User: The target is a T9SS type A sorting domain-containing protein from Bacteroides cellulosilyticus: MYRSIDINKEGNIKIKYELKQNNDISLLLYDLEGRQLFAKSAVSQLSGHYHETIQIEKQSRGKYLLIIIVGDKKYVEKIVKF

The starting antibody Fv, with VH and VL each numbered sequentially, is: VH: QVQLQQSGAELVKPGASVKLSCKASGYTFTRFLIYWVKQRPGQGLEWIGEIIPGNGNTNFNEKFKSKATLTVDKSSSTAYMQLSSLTSEDSAVYYCTRDFVQTYWGQGTLVTVSA VL: DIQMTQSPASLSVSVGETVTITCRASENVDDMLAWYQQKQGKSPQLLVYAADLLGDGVPSRFSGSGSGTQYSLKINSLQSEDFGSYYCQHSSLTPYTFGGGTKLEIK

Co-folded model of the target and the binder:
Amino acid sequence: MYRSIDINKEGNIKIKYELKQNNDISLLLYDLEGRQLFAKSAVSQLSGHYHETIQIEKQSRGKYLLIIIVGDKKYVEKIVKF
Amino acid sequence: QVQLQQSGAELVKPGASVKLSCKASGYTFTRFLIYWVKQRPGQGLEWIGEIIPGNGNTNFNEKFKSKATLTVDKSSSTAYMQLSSLTSEDSAVYYCTRDFVQTYWGQGTLVTVSA
Amino acid sequence: DIQMTQSPASLSVSVGETVTITCRASENVDDMLAWYQQKQGKSPQLLVYAADLLGDGVPSRFSGSGSGTQYSLKINSLQSEDFGSYYCQHSSLTPYTFGGGTKLEIK
Repeated sequence: MYRSIDINKEGNIKIKYELKQNNDISLLLYDLEGRQLFAKSAVSQLSGHYHETIQIEKQSRGKYLLIIIVGDKKYVEKIVKF
Repeated sequence: QVQLQQSGAELVKPGASVKLSCKASGYTFTRFLIYWVKQRPGQGLEWIGEIIPGNGNTNFNEKFKSKATLTVDKSSSTAYMQLSSLTSEDSAVYYCTRDFVQTYWGQGTLVTVSA
Repeated sequence: DIQMTQSPASLSVSVGETVTITCRASENVDDMLAWYQQKQGKSPQLLVYAADLLGDGVPSRFSGSGSGTQYSLKINSLQSEDFGSYYCQHSSLTPYTFGGGTKLEIK
């Protein structure tokens, strides 16, 4: 799955992704202590290009896990906030 | 602290069904998925299937799709697995597991199928 | 299904040695890879998740590495409590299959 994840200088996570077919999508962000900081899901999202911004500017510096679920496929992105 | 407390050992006859429980504590039950694993003596680990407690959606290993039924009770933070039409091949230890971030395992439930 | 090929199947080593266990996935698992330790008669315990993140309370002599289809668990300066069985598991695409295991025995 095409995807691009950046963190900007304000500490906000920018997610770009492409769905080549209609599919279920979930975006879940966790800290390493297990706190869920963001959750967004859609059922049968149309194919296309999508953008999401997750605001974490008030969160501590450290590592975060973004879990991306597309149908029965899962991806993990490790994000470091400086 | 995250805990998964599983129900006690089961001794059952061939052809019967059994329902195993897995009580979760120490975290928000609906924010993490639960999956189940089978381990026969001297053998490796087999993933059976998963359930998302927030909506009840399940995914199964095709091998177990007609054998196992997964449910949750959100009010008691408990996941269940029912195993049907038991045979000696179903004699094993069964684990429940919470996924994402850090994986936590229950202590296991021994199921023995004996005539 | 994604197959996980774990090697070696068994290993006989002395306390103080360094051990590396490998897992090869039949396709890319995108760092959705965990390592577990199982001692005789106990449930598996998490060592590493997301390929290289150490589980809570896991000694720093354990480390995970790898990406794509190739992953490794390294145990530096083996201790007597480290003997047991080790498993990798992917969680990329259902079913979440395990490697065949590595039995780590004292020499």

Model: Every structure and binding outcome here is computed rather than measured.

User: VL Leu93 rests against target Asp72 and Lys73. Would the antibody bind better or worse after L93F?

Model: Worse, by prediction, so leucine stays. Phenylalanine meets the same residues, apparently adding bulk without finding a new partner.

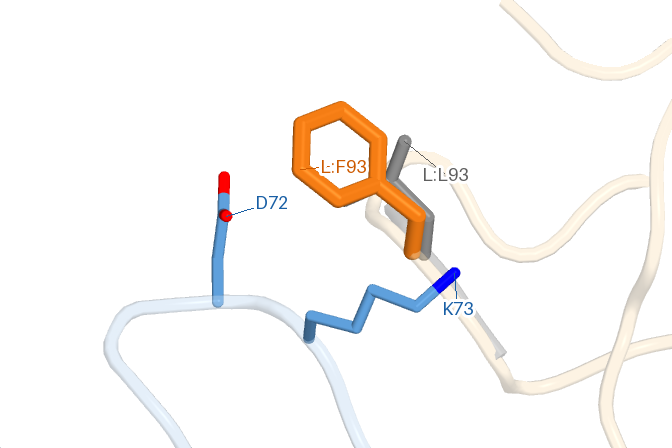
VL L93F, with the old side chain gray, the new one orange, and target Asp72 and Lys73 blue. Throughout, dashed lines are the polar contacts of just the one model drawn; only those that persist from model to model count as bonds in the text.

User: VH Val101 contacts target Tyr30, Leu32 and Gly34, while VH Gln102 grazes target Leu32 and VL Thr94 grazes target Asp72. After VH V101D, VH Q102P and VL T94N, is binding more or less avid?

Model: Far less avid, the predictions say, and all are dropped. VH Pro102 meets target Gly34 and VL Asn94 forms a backbone hydrogen bond with target Asp72, but VH Asp101 loses valine's packing. Charge on a nonpolar patch is a plausible cause, though not an isolated one.

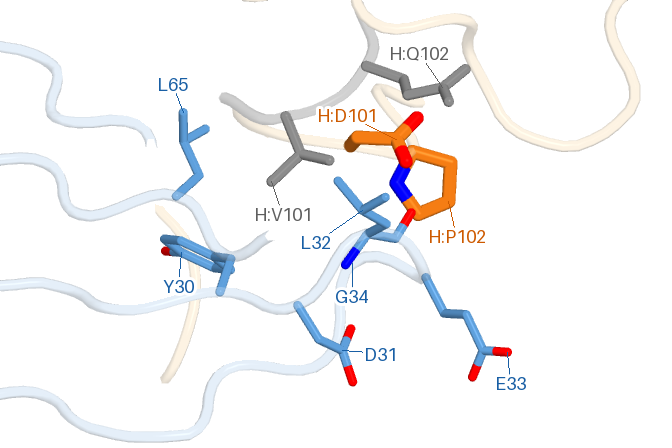
VH V101D and Q102P with target Tyr30, Leu32 and Gly34.

User: VH Asp99 has no stable target contact. Would the D99E variant bind less well than the working design?

Model: No, it is predicted to bind better, and D99E is kept. Glutamate has no stable target contact either, so the contacts don't explain the gain.

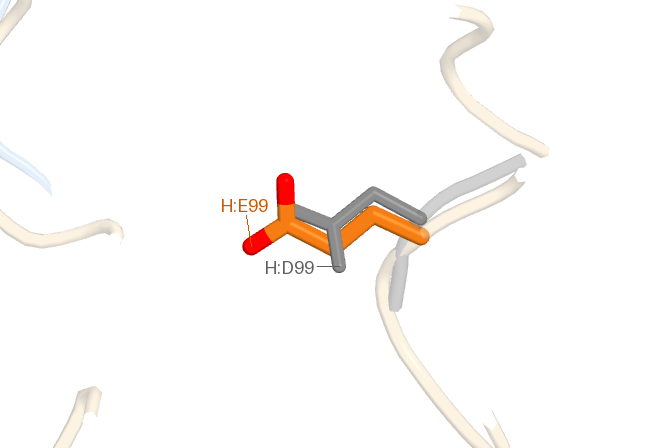
VH D99E, with no target residue near enough to draw.

User: VL Asp31 forms a salt bridge with target Lys78. Is binding better or worse after D31E?

Model: Neither, it is expected to be similar, and aspartate stays. Glutamate keeps the bridge, suggesting either length of acid serves.

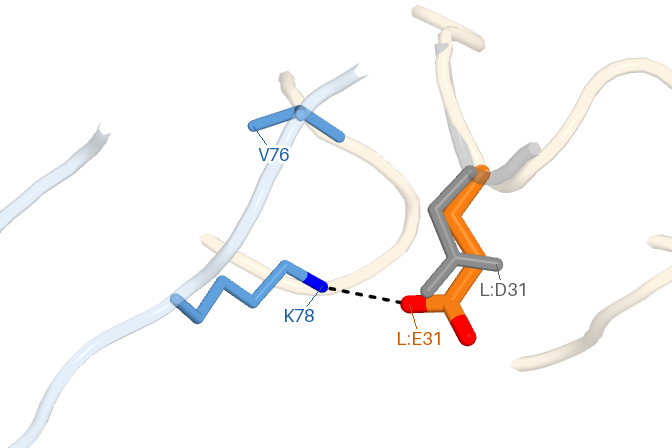
VL D31E with target Val76 and Lys78.

User: VH Val101 touches target Tyr30, Leu32, Gly34 and Leu65. Target Lys78 hydrogen-bonds to the VL Ala50 backbone and pairs with VL Asp52. After VH V101G, VL A50K and VL D52K, is binding more or less avid?

Model: Far less, as modelled, so none is kept. No reliable binding arrangement emerges. Glycine removes a nonpolar side chain and the lysines may repel target Lys78, but these effects can't be separated.

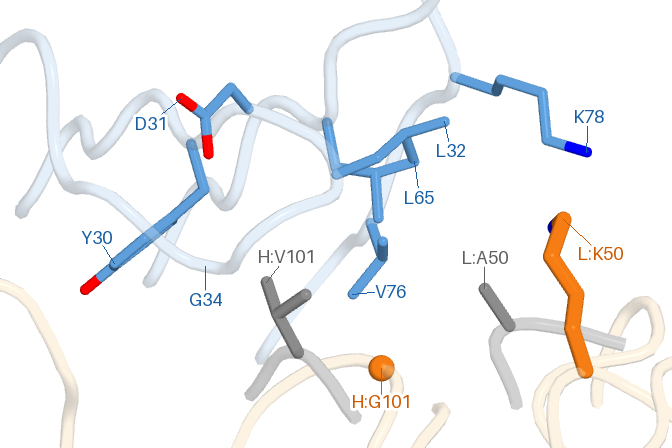
VH V101G and VL A50K with target Tyr30, Leu65 and Lys78.

User: VH Arg31 touches target Gln36, and its backbone bonds to target Tyr30. VL Asp30 pairs with target Lys73 and touches Tyr75; VL Leu93 contacts target Asp72 and Lys73. Would a variant with VH R31N, VL D30Y and VL L93R bind less well?

Model: Yes, predicted binding weakens, and the set is dropped. Packing on target Gln36, Tyr75 and Lys73 survives, but the backbone bond, salt bridge and Asp72 contact go. Removing an acid and adding a base beside target Lys73 may contribute.

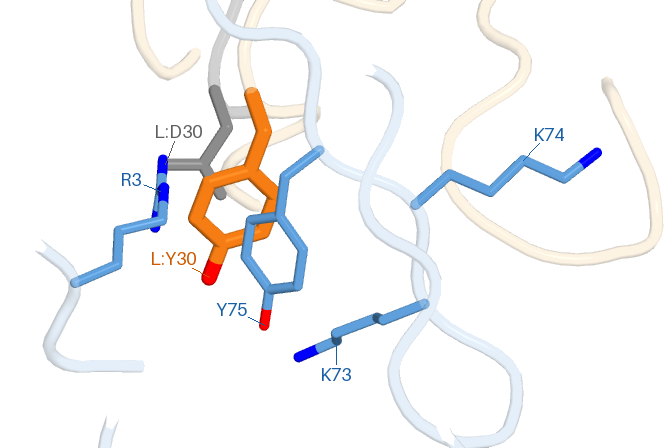
VL D30Y with target Lys73 and Tyr75.

User: VL Ser92 bonds backbone to backbone with target Lys74. Would the antibody bind better or worse after S92D?

Model: Far worse, by prediction, so serine stays. Aspartate keeps that bond and bridges to target Lys73, but VL Asp30 loses its own bridge there. Despite a new VH Arg31 backbone bond to target Gln36, VH Phe32 and VL Met32 lose some packing. The new charge pair seems to displace an existing one.

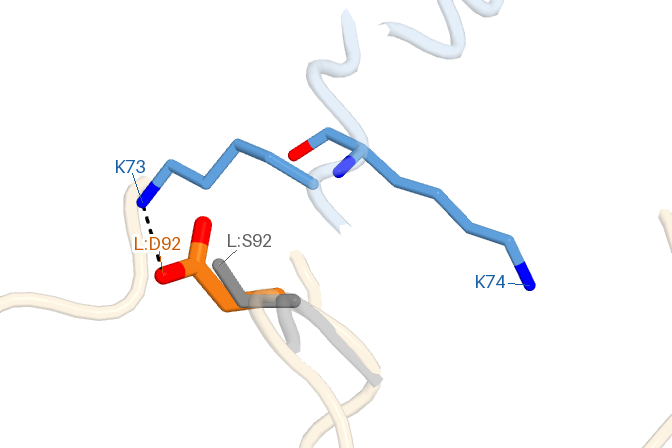
VL S92D with target Lys73 and Lys74.

User: VL Thr94 only brushes target Asp72. After T94D, does the antibody bind more or less avidly?

Model: Less avidly, as computed, and threonine stays. The new acid lies close to target Asp72, where like charges probably repel.

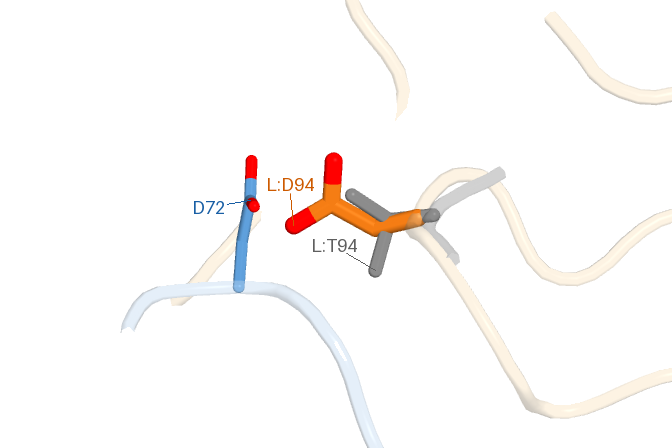
VL T94D with target Asp72.

User: VH Arg31 has its backbone bond to target Tyr30 and its contact with Gln36. Would R31N alone bind less well than the working design?

Model: No, it is predicted to bind better, and it carries forward. Asparagine keeps the same contacts, leaving the gain unexplained. This suggests the VL mutations caused the loss in the earlier step containing R31N.

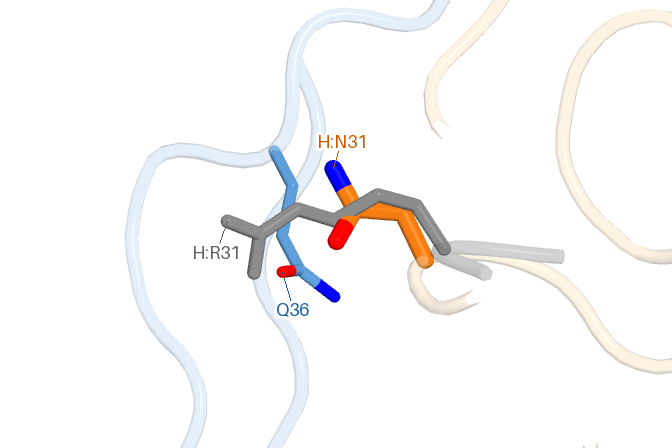
VH R31N with target Gln36.

User: VH Val101 sits on the patch around target Tyr30, VL Met32 lies along target Lys74, Tyr75 and Val76, and VL Ser92 bonds to the target Lys74 backbone. Is binding better or worse after VH V101L, VL M32I and VL S92D?

Model: Far worse in the prediction, and none is kept. Leucine loses target Leu32 and Gly34, and isoleucine loses target Lys74. Aspartate again takes target Lys73 from VL Asp30, while VH Glu50 loses its bridge to target Lys74. S92D was very costly alone, so the others' share is unclear.

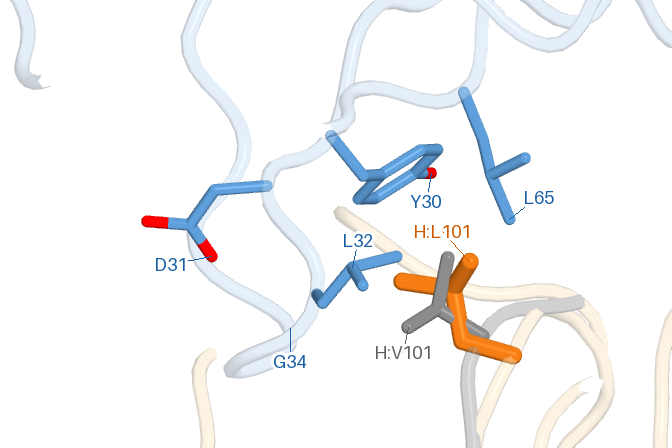
VH V101L with target Tyr30, Leu32, Gly34 and Leu65.

User: VL Tyr49, in the framework, leans on target Leu65. After Y49M, is binding more or less avid?

Model: Apparently neither; modelled binding looks unchanged, and tyrosine stays. Methionine only grazes target Leu32. VH Gln102 gains contact with target Glu33, while VH Phe100 loses some packing and VL Asp30 its bridge. The tyrosine ring seems dispensable.

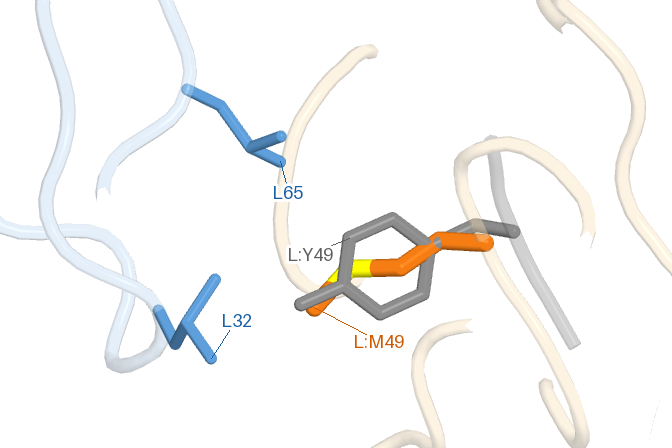
VL Y49M with target Leu32 and Leu65.

User: In VL, Asp52 pairs with target Lys78, Ser91 skims target Lys74, and Leu93 contacts target Asp72 and Lys73. Would a variant with D52K, S91G and L93S bind less well?

Model: Yes, far less well by prediction, so all are dropped. Lysine forfeits the bridge, glycine still skims target Lys74, and serine keeps only target Lys73. VL Asp30's bridge and VH Phe32's contact with target Gly34 also go. Charge reversal beside target Lys78 is a likely contributor.

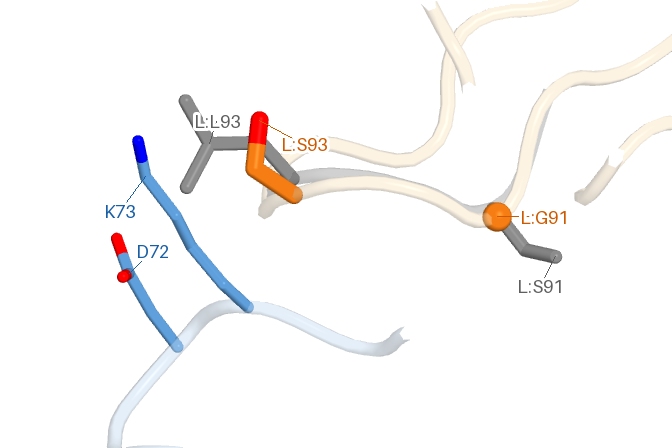
VL L93S and S91G with target Asp72 and Lys73.

User: VH Asn31 contacts target Tyr30 and Gln36, VL Met32 spans target Lys74 to Val76, and VL Tyr96 touches and hydrogen-bonds to target Lys74. Is binding better or worse after VH N31L, VL M32W and VL Y96F?

Model: Far worse, as computed, and the working design stands. Leucine preserves asparagine's contacts, tryptophan additionally reaches target Ile67, and phenylalanine packs without the hydrogen bond. The missing hydroxyl or tryptophan's bulk could be responsible.

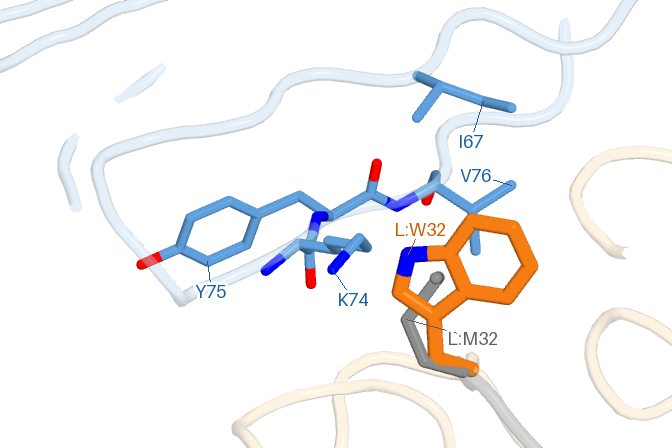
VL M32W with target Ile67, Lys74, Tyr75 and Val76.

User: VL Ser91 hardly reaches target Lys74. After S91G alone, is binding more or less avid?

Model: Neither, the prediction suggests, so serine stays. Glycine's contact is equally marginal, though VL Asp30 loses its bridge. That points to D52K or L93S in the earlier combined step, and implies that losing this bridge alone can't explain the cost of S92D.

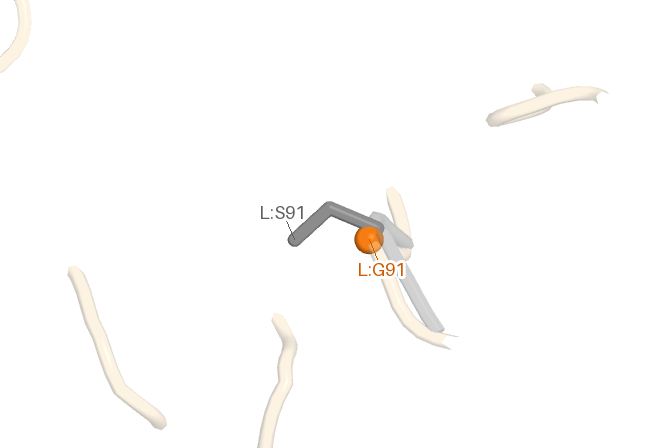
VL S91G, with no target residue near enough to draw.

User: VH Val101 nestles against target Tyr30, Leu32, Gly34 and Leu65. Would the V101F variant bind less well?

Model: Yes, it is expected to, and valine stays. Phenylalanine reaches target Ile67 but leaves Leu32 and Gly34, and VH Gln102 loses its hydrogen bond to the target Leu32 backbone. A compact side chain seems to fit this target loop better.

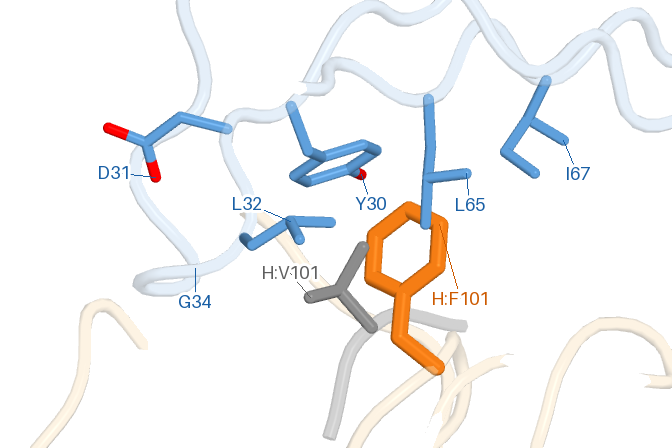
VH V101F with target Tyr30, Leu32, Leu65 and Ile67.

User: VL Ser92 has its backbone bond to target Lys74. Would the antibody bind better or worse after S92W?

Model: Far worse, as modelled, so serine remains. Tryptophan keeps that bond, adds another and lies against target Lys73, while VL Asp30 switches from that lysine to target Arg3. With aspartate also disfavored, the position may need a small, neutral residue.

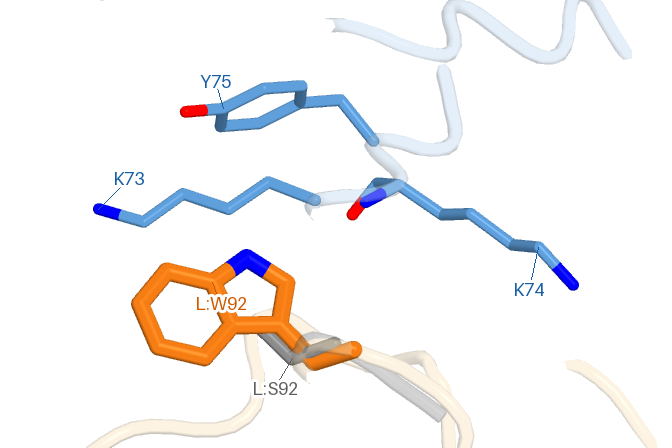
VL S92W with target Lys73, Lys74 and Tyr75.

User: In VH, Leu33 grazes target Lys74, while Gly54 and Thr103 have no stable target contact. After L33F, G54Y and T103P, is binding more or less avid?

Model: More avid, by prediction, and all are kept. Phenylalanine packs against target Ile69 and Lys74, and tyrosine reaches target Ser41. Proline makes no lasting contact, and VH Gln102 loses its bond to target Leu32. The rings may fill unused space and proline may stiffen CDR-H3, but no mutation can be credited individually.

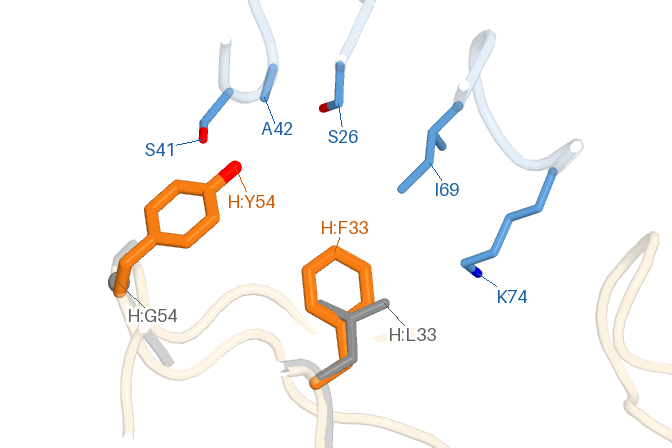
VH L33F and G54Y with target Ser41, Ile69 and Lys74.

User: Which design comes out best overall?

Model: The one carrying VH R31N, L33F, G54Y, D99E and T103P, with VL unchanged. It has a confidently modelled interface and is predicted to bind far better than the start: VH: QVQLQQSGAELVKPGASVKLSCKASGYTFTNFFIYWVKQRPGQGLEWIGEIIPYNGNTNFNEKFKSKATLTVDKSSSTAYMQLSSLTSEDSAVYYCTREFVQPYWGQGTLVTVSA VL: DIQMTQSPASLSVSVGETVTITCRASENVDDMLAWYQQKQGKSPQLLVYAADLLGDGVPSRFSGSGSGTQYSLKINSLQSEDFGSYYCQHSSLTPYTFGGGTKLEIK

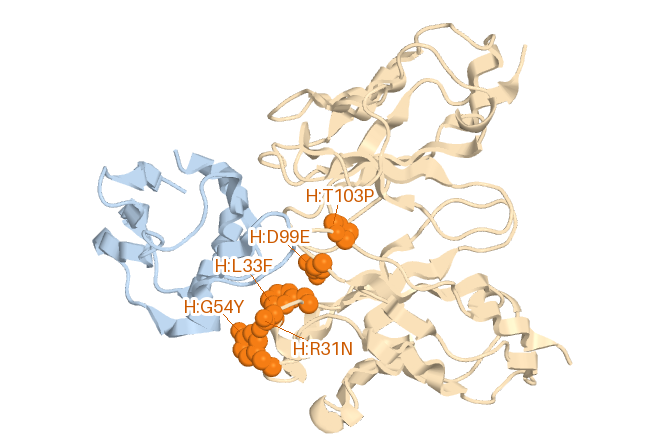
The final complex, with the target pale blue, the antibody pale orange and the mutated side chains as orange spheres.

User: What does this target want from a binder?

Model: The predictions favor acids facing its lysines: VH Glu50 at target Lys74, VL Asp31 (or glutamate) and Asp52 at target Lys78, and, less critically, VL Asp30 at target Lys73. VL Met32, Tyr96 and the backbone of a small VL Ser92 also hold target Lys74, with VL Leu93 alongside.

On the nonpolar surface around target Tyr30, Leu65 and Ile67, they favor aromatic VH Phe32 and Phe100 beside compact VH Val101. They also prefer VH Asn31 and Glu99, for unclear reasons, and VH Phe33, Tyr54 and Pro103 as a group.

They disfavor large rings at VH 101, VL 92 and VL 93, acids at VL 92 and VL 94, and probably lysines facing target Lys78. An added contact is no guarantee of better predicted binding, especially when it displaces existing ones.